# A minibinder against the helices and N-terminal segment of a DUF362 protein

The binder covered a surface of a bacterial DUF362 domain-containing protein made up of a largely hydrophobic helical face, the N-terminal segment beside it and the neighbouring loops. All structures and effects described here came from computation, not from experiment.

Target sequence: MQTIPIALAEPDMILGRDVKRTDNPQGPPICGKGAVLTETLIERLRTLGIKSITVEGHPVAIDGEKTLDDLLVDLDHRFSKVDTLPLMAKLKEMHRAIIVRSMQGGS

Starting binder, 73 residues: DNFEMYLFQKGNILRVTLMGKEGQSVEKVADKIAEDIRKYGLYDVIEQSEPFKVKNSDGTESTVQILTLRRIN

Here is the predicted structure of the unmutated complex.
């Protein structure tokens, strides 16, 4: 789950949290958790002055024969020669987070 | 660090989005990431976008560059 500037919002992203009006945060949300972004929805959020949104990724298809540990070991092995490079370590950990969320059913 | 990095995945496609803080360029960072990914075969690099600008909610502009990658199964 990532909080991103509205400028980076794209179609098919999924809201991870309700989006509330900045001028009435106690009222009903503009759109709810689980909503799938469209260009029209993104434009509406921008027009309403929403600065950032929290998004989740799409579910990733996972081989039913593999465990979470198997997937994480594979990731570690793939990155084993580059995990001391700061940018590669960051990319690896971001991808790890996606894999973990997929296995937990919350992606 | 003068940039933010985001990762998005849909199916086998991953997109690494680099956003420079206060209008700063991200091209050197994107080039380095793509170079390392290709050198070590971490993913297939499908595309590296040209830099482009987005307008933030506060009226400022940020420079963005996107690497489109494909997972290797």

The binder's first strand addressed both main regions. Its Met5 and Leu7 lay against target Leu91 and Met94, while its Tyr6 and Phe8 met target Ile4. The binder's helix and the following loop covered target Arg78, Phe79, Val82, Leu87 and Met88. Each design was made from, and compared with, the best one so far, called the parent sequence.

## The helical face and the outer strands

The first design changed binder isoleucine 37 to lysine and isoleucine 66 to leucine, and it was a far poorer predicted binder. Ile37, in the helix, had rested on target Leu91, whereas Ile66 in the fifth strand had only grazed target Glu10. The variant could not be placed reliably on the target. A charge facing hydrophobic surface was a plausible cause, though the substitutions were not tested separately.

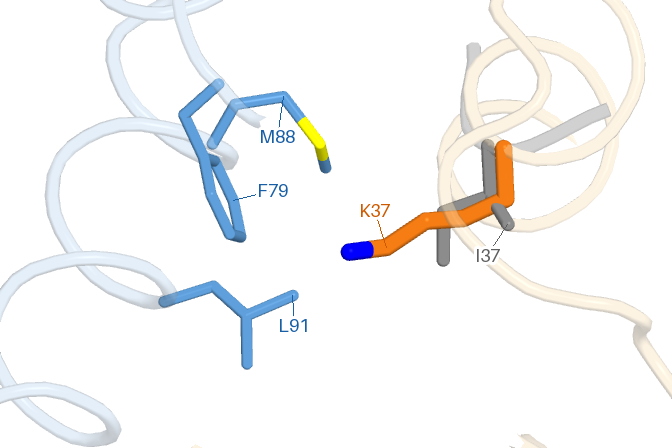
Binder isoleucine 37 to lysine, with the old side chain in gray, the new one in orange and target Phe79, Met88 and Leu91 in blue. Throughout, dashed lines are the polar contacts of just the one model drawn; the text follows the consensus of the predictions, so the two can differ.

With valine 54 to isoleucine and glutamine 65 to valine, the binder underperformed in silico. Position 54, in the fourth strand, touched target Ala7 with either side chain, and position 65 had no lasting contact. Elsewhere, binder Met19 lost target Leu8, and binder Ile37 and Tyr43 lost target Leu91, which suggested an indirect effect on how the binder sat.

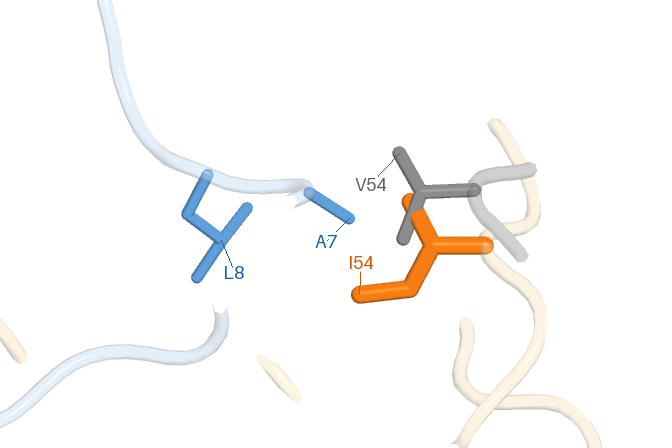
Binder valine 54 to isoleucine, beside target Ala7 and Leu8.

Binder arginine 15 to glutamate was paired with tyrosine 40 to tryptophan, and the predicted effect was strongly negative. Arg15, in the second strand, had formed a salt bridge with target Glu10, and Tyr40 in the helix had lain against target Lys81 and Val82. No dependable complex emerged. Repulsion between the glutamates or the bulk of the indole ring could have been responsible.

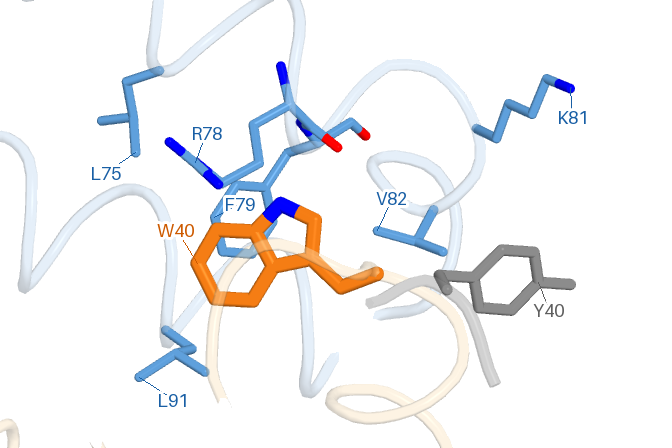
Binder tyrosine 40 to tryptophan, laid onto the parent's pose near target Arg78, Phe79, Lys81 and Val82.

Changing binder leucine 42 to isoleucine along with glutamine 65 to valine was expected to hurt. In the loop after the helix, Ile42 kept leucine's contacts with target Arg78, Phe79 and Val82. However, binder Ile37 and Tyr43 again lost target Leu91, and binder Arg71 left target His95 and approached the like charge of target Arg78. Both designs containing Val65 had fared poorly, which cast suspicion on it despite its lack of a steady contact.

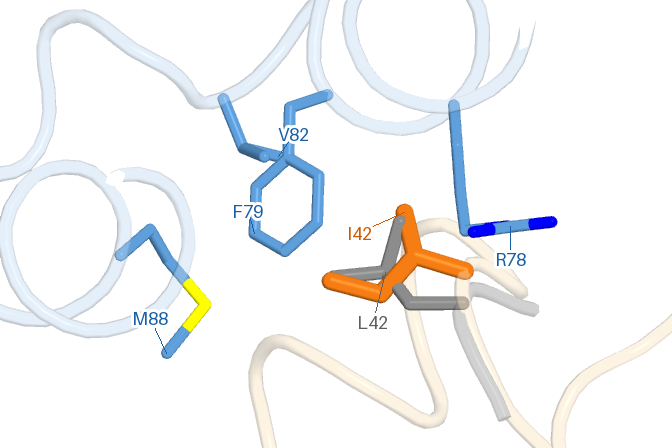
Binder leucine 42 to isoleucine, among target Arg78, Phe79, Val82 and Met88.

## Along the binder's first strand

Binder leucine 7 to methionine, with tyrosine 43 to glutamate, left predicted binding about the same. Met7 preserved the backbone hydrogen bond to target Gln2 and the packing against target Leu91, Met94, His95 and Ile98. In the loop, Glu43 gave up tyrosine's contacts with target Phe79 and Leu91, but kept a hydrogen bond to His95 and formed a salt bridge with Arg78. Gains and losses may have cancelled, and the starting binder remained the parent sequence.

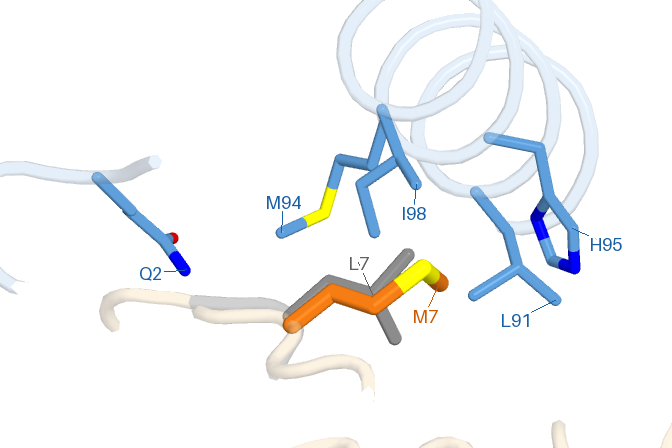
Binder leucine 7 to methionine, with target Gln2, Leu91, Met94, His95 and Ile98.

A design carrying tyrosine 6 to asparagine and lysine 55 to methionine was expected to be a weaker binder. The ring of binder Tyr6 had spanned target Gln2, Ile4, Pro5 and Leu8, while Lys55 in the fourth strand only brushed target Ala7. The new placement was uncertain, but a small polar asparagine probably could not cover the same surface.

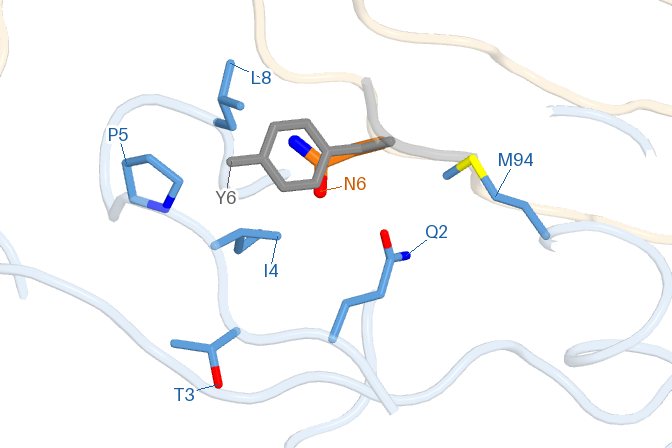
Binder tyrosine 6 to asparagine, laid onto the parent's pose near target Gln2, Ile4, Pro5 and Leu8.

Glutamine 9 to lysine and serine 57 to lysine together made a much poorer predicted binder. Binder Gln9 had hydrogen-bonded to target His95 while lying against Val60 and Ile98, and binder Ser57, in a loop, had touched target Lys51. With no trustworthy pose, the explanation remained an inference: one lysine brought charge to a partly hydrophobic site, and the other brought it near a like charge.

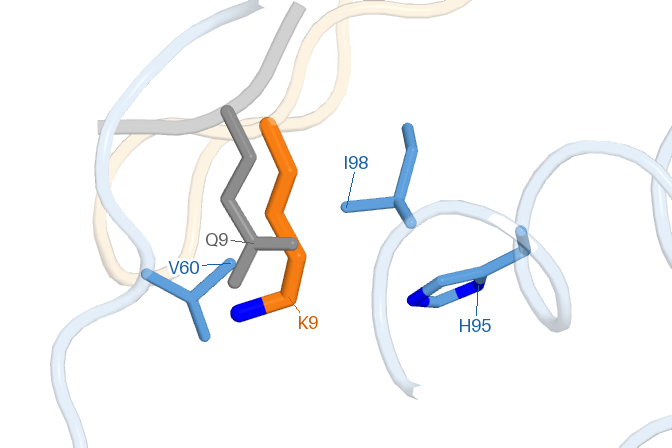
Binder glutamine 9 to lysine, beside target Val60, His95 and Ile98.

The binder with leucine 7 to valine and valine 16 to serine underperformed badly in silico. Its position on the target was left unresolved. Valine probably lacked the reach that let Leu7 span target Leu91, Met94, His95 and Ile98. Binder Val16 had scarcely met target Leu91, but serine is less suited to a strand and might have unsettled the binder's own sheet.

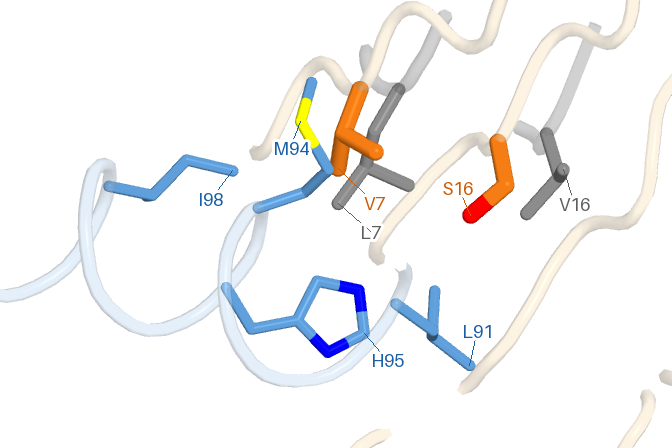
Binder leucine 7 to valine and valine 16 to serine, with target Leu91, Met94, His95 and Ile98.

## Around target Met88, Leu91 and Glu10

Binder aspartate 36 to leucine came with glutamate 61 to isoleucine, and the predicted effect was positive. In the helix, Asp36 had lain against target Met88; Leu36 kept that contact and also reached target Leu85. A hydrocarbon side chain plausibly suited this patch better than a carboxylate. Binder Gly11 also gained a backbone hydrogen bond with target Ala61. Position 61 in the binder's fifth strand made no stable contact, though its contribution could not be excluded. This design became the parent sequence.

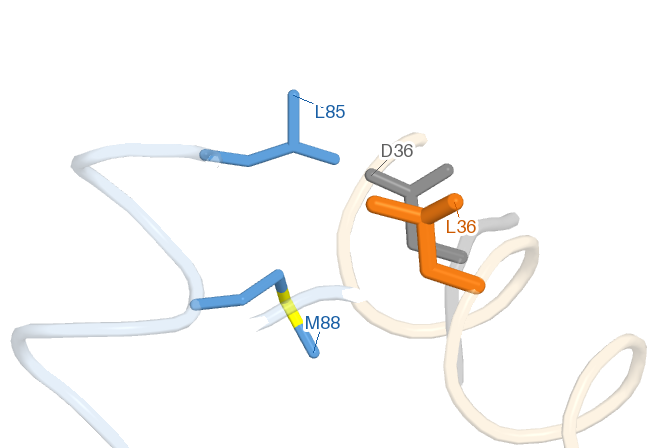
Binder aspartate 36 to leucine, beside target Leu85 and Met88.

On that background, binder leucine 7 to valine with lysine 10 to glutamate was expected to hurt greatly. Val7 retained the backbone bond to target Gln2 and contact with Met94 and Ile98, but no longer reached Leu91 or His95. Further along the strand, Glu10 hardly touched target His58, against which lysine had rested. Both designs with Val7 were consistent with a need for a longer side chain, although neither isolated it.

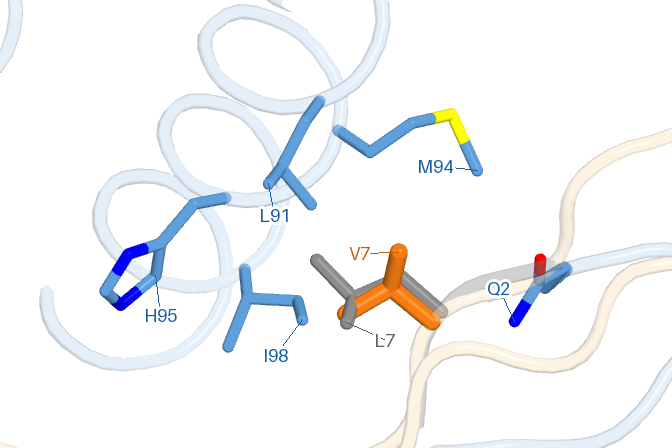
Binder leucine 7 to valine, with target Gln2, Leu91, Met94, His95 and Ile98.

Leucine 42 to isoleucine, this time with serine 57 to alanine, gave a better predicted binder. Binder Ile42 held target Arg78 and Phe79 but released Val82, which binder Leu36 picked up. Ala57 touched target Lys51 as serine had. Ile42 had earlier appeared in a poorer design, so the difference could have come from the partner substitution or from the presence of Leu36. Both substitutions were carried forward.

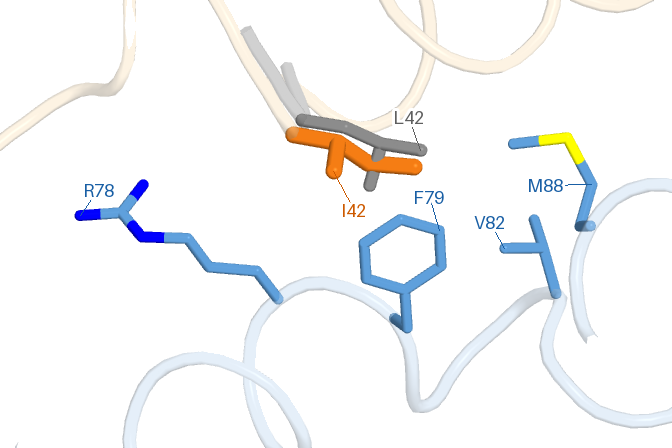
Binder leucine 42 to isoleucine, near target Arg78, Phe79, Val82 and Met88.

The design with binder aspartate 1 to serine and isoleucine 66 to lysine outperformed the parent sequence in silico. Ile66 had no steady partner, whereas Lys66 formed a salt bridge with target Glu10, taking over from binder Arg15. Binder Lys10 also regained the salt bridge to target Asp12 seen at the start. Position 1 stayed out of steady contact, but both substitutions made the binder more positive, which may have suited these acidic residues. Both entered the parent sequence.

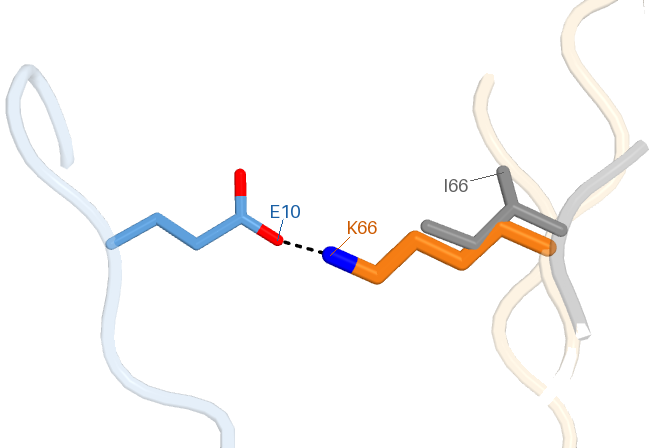
Binder isoleucine 66 to lysine, beside target Glu10.

## Aromatic contacts and the binder's helix

For binder phenylalanine 8 to lysine with glutamine 9 to valine, the predicted effect was sharply negative. Phe8 had packed against target Ile4 and Met13, while Lys8 only skimmed target Glu10 and His58. Val9 still met target Val60 and Ile98 but could not hydrogen-bond to His95, and the salt bridge from binder Lys10 to target Asp12 disappeared. Either the hydrophobic or the polar losses could have mattered.

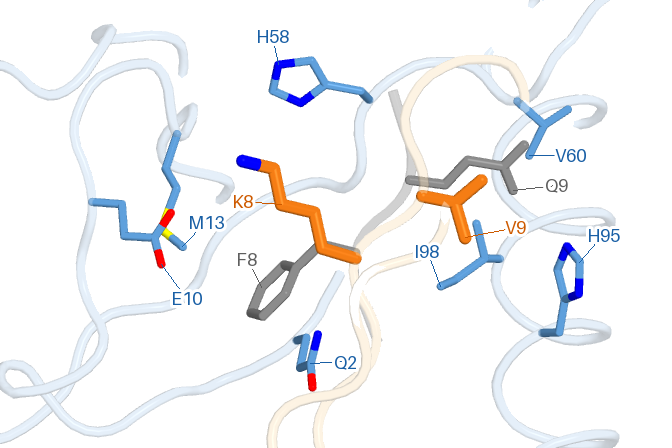
Binder glutamine 9 to valine and phenylalanine 8 to lysine, with target Glu10, Met13, His58, Val60, His95 and Ile98.

Phenylalanine 8 to leucine and leucine 36 to asparagine produced what was expected to be a weaker binder. Binder Leu8 kept target Met13 but lost Ile4, suggesting that the larger ring was needed to bridge them. Asn36 still touched target Val82 and Met88, though with a polar amide against nonpolar side chains. The bonds from binder Gln9 to target His95 and from binder Lys10 to target Asp12 were also lost.

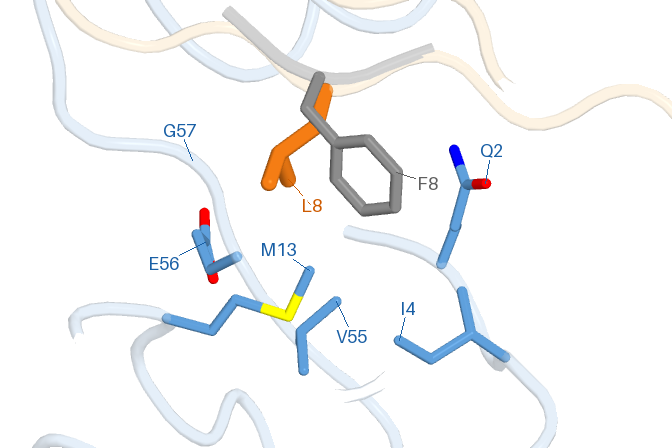
Binder phenylalanine 8 to leucine, near target Gln2, Ile4, Met13 and Val55.

Substituting binder leucine 36 to isoleucine and isoleucine 42 to tyrosine was expected to hurt severely. Ile36 contacted target Val82, Leu85 and Met88, so it showed no obvious defect. Tyr42 lost target Phe79, instead meeting His77 and adding a backbone hydrogen bond to Arg78. Binder Gly11 lost its backbone bonds with target Pro59 and Ala61, and binder Lys10 lost its salt bridge. The larger ring may have shifted the binder.

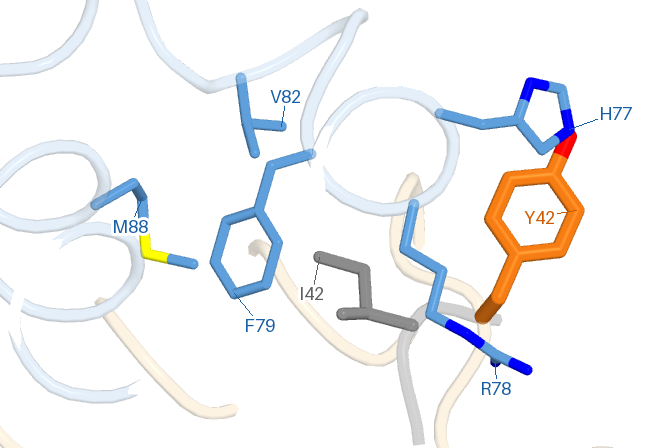
Binder isoleucine 42 to tyrosine, among target His77, Arg78, Phe79, Val82 and Met88.

Methionine 19 to lysine, combined with tyrosine 40 to phenylalanine, yielded a far poorer predicted binder. In the binder's second strand, Met19 had covered target Pro5 and Leu8, but lysine kept only Leu8. Phe40 maintained tyrosine's contacts with target Lys81 and Val82. Binder Phe8 lost target Ile4, and Gly11 again lost its backbone bonds. Charge on the hydrophobic N-terminal segment seemed a likely cause, although the missing hydroxyl could not be ruled out.

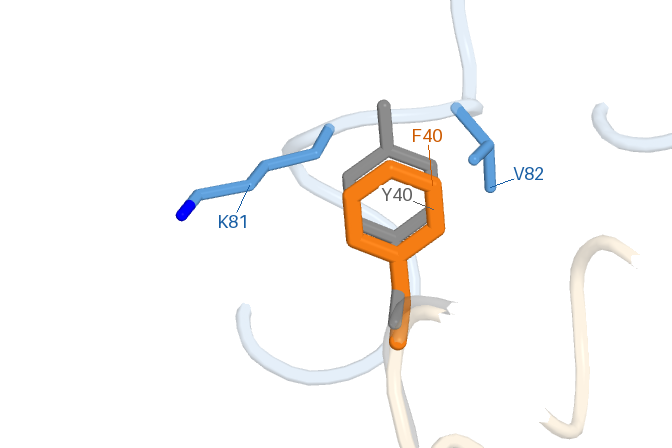
Binder tyrosine 40 to phenylalanine, beside target Lys81 and Val82.

## Target His95 and the N-terminal segment

With glutamine 9 to histidine and asparagine 73 to glutamine, the binder underperformed by a wide margin in silico. Gln9 had hydrogen-bonded to target His95, and the terminal Asn73 to target Asp74. No reliable arrangement was found for the variant, so the fate of those bonds was unknown. A rigid imidazole may have fitted less well than glutamine's flexible amide beside target Val60 and Ile98.

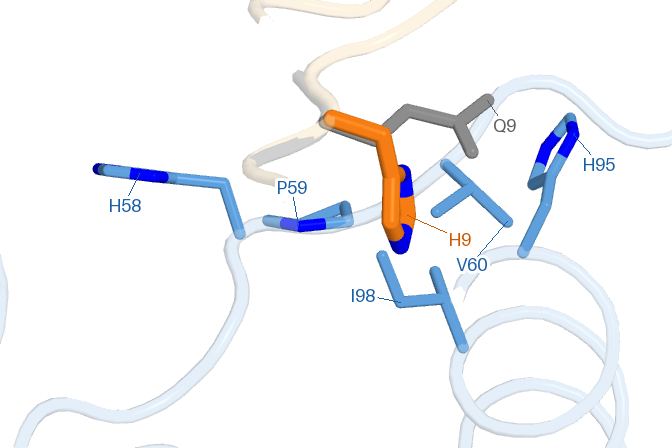
Binder glutamine 9 to histidine, laid onto the parent's pose near target His58, Pro59, Val60, His95 and Ile98.

The predicted effect of binder leucine 36 to methionine with alanine 57 to lysine was strongly negative. Met36 kept target Met88 and exchanged Val82 for Leu85, while Lys57 lay against target Lys51. Binder Tyr6 lost target Ile4 and Pro5, and binder Leu7 lost its backbone bond to target Gln2. Repulsion between the lysines might have disturbed the binder's seating, in keeping with the earlier Lys57 design, but neither design tested it alone.

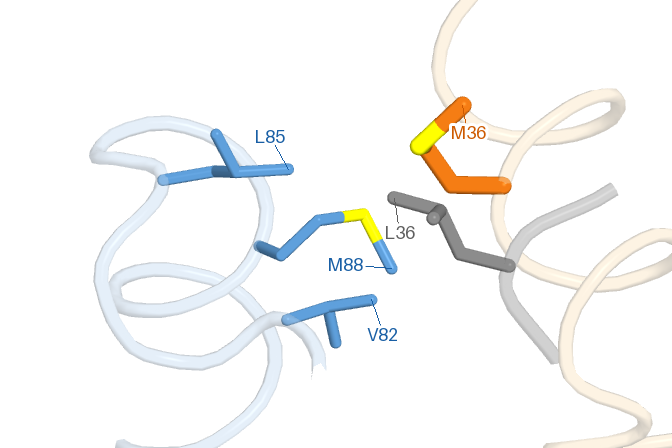
Binder leucine 36 to methionine, with target Val82, Leu85 and Met88.

A design with tyrosine 6 to phenylalanine and leucine 14 to tyrosine was expected to be a much weaker binder. Binder Phe6 retained target Ile4, Pro5 and Leu8 and added Gln2. Tyr14, in the second strand, touched target His95 as leucine had, so the direct contacts did not explain the result. Binder Gln9, however, lost target Val60 and its hydrogen bond to His95, possibly because the larger Tyr14 crowded that site.

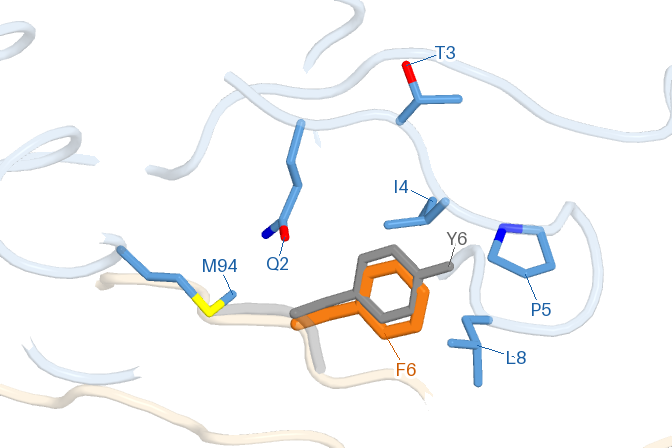
Binder tyrosine 6 to phenylalanine, near target Gln2, Ile4, Pro5 and Leu8.

## The whole interface

The best design carried aspartate 1 to serine, aspartate 36 to leucine, leucine 42 to isoleucine, serine 57 to alanine, glutamate 61 to isoleucine and isoleucine 66 to lysine. It was a far better predicted binder than the starting sequence, and its interface was modelled with confidence.

Final binder: SNFEMYLFQKGNILRVTLMGKEGQSVEKVADKIAELIRKYGIYDVIEQSEPFKVKNADGTISTVQKLTLRRIN

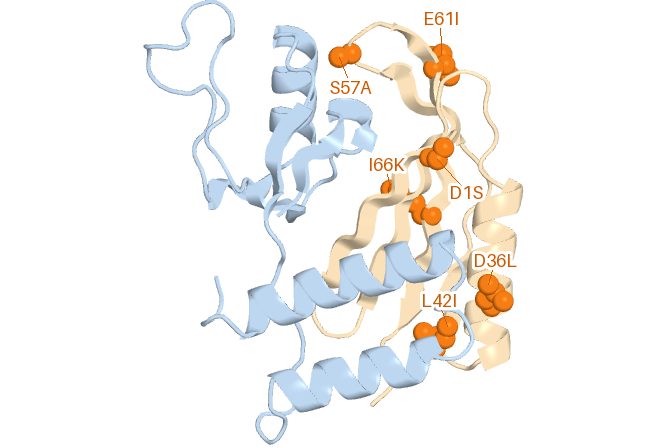
The whole final complex, with the target in pale blue, the binder in pale orange and the side chains that differ from the start as orange spheres.

The predictions favored keeping the binder's first strand as it began. That meant aromatic rings at positions 6 and 8 over the target's N-terminal segment, a long hydrophobic side chain at 7 (leucine, with methionine apparently tolerated) against target Leu91 and Met94, and glutamine at 9 beside target His95. Backbone hydrogen bonds from binder Leu7 and Gly11 accompanied this packing.

Over the helical face, the favored combination was binder Leu36 against target Val82 and Met88, Tyr40 against Lys81 and Val82, and Ile42 against Arg78 and Phe79. Hydrophobicity at binder position 36 was no guarantee, since the designs with isoleucine or methionine there were much poorer predicted binders. At the polar sites, the predictions favored binder lysines at 10 and 66 opposite target Asp12 and Glu10, and a small neutral residue at 57 beside target Lys51.

Because every substitution came with a partner, these preferences remained inferences. The predictions argued against lysine at the binder's hydrophobic positions 8, 19 and 37, against like charges facing target Glu10 or Lys51, against smaller side chains such as asparagine at 6 or valine at 7, and against bulkier rings at binder positions 14, 40 and 42.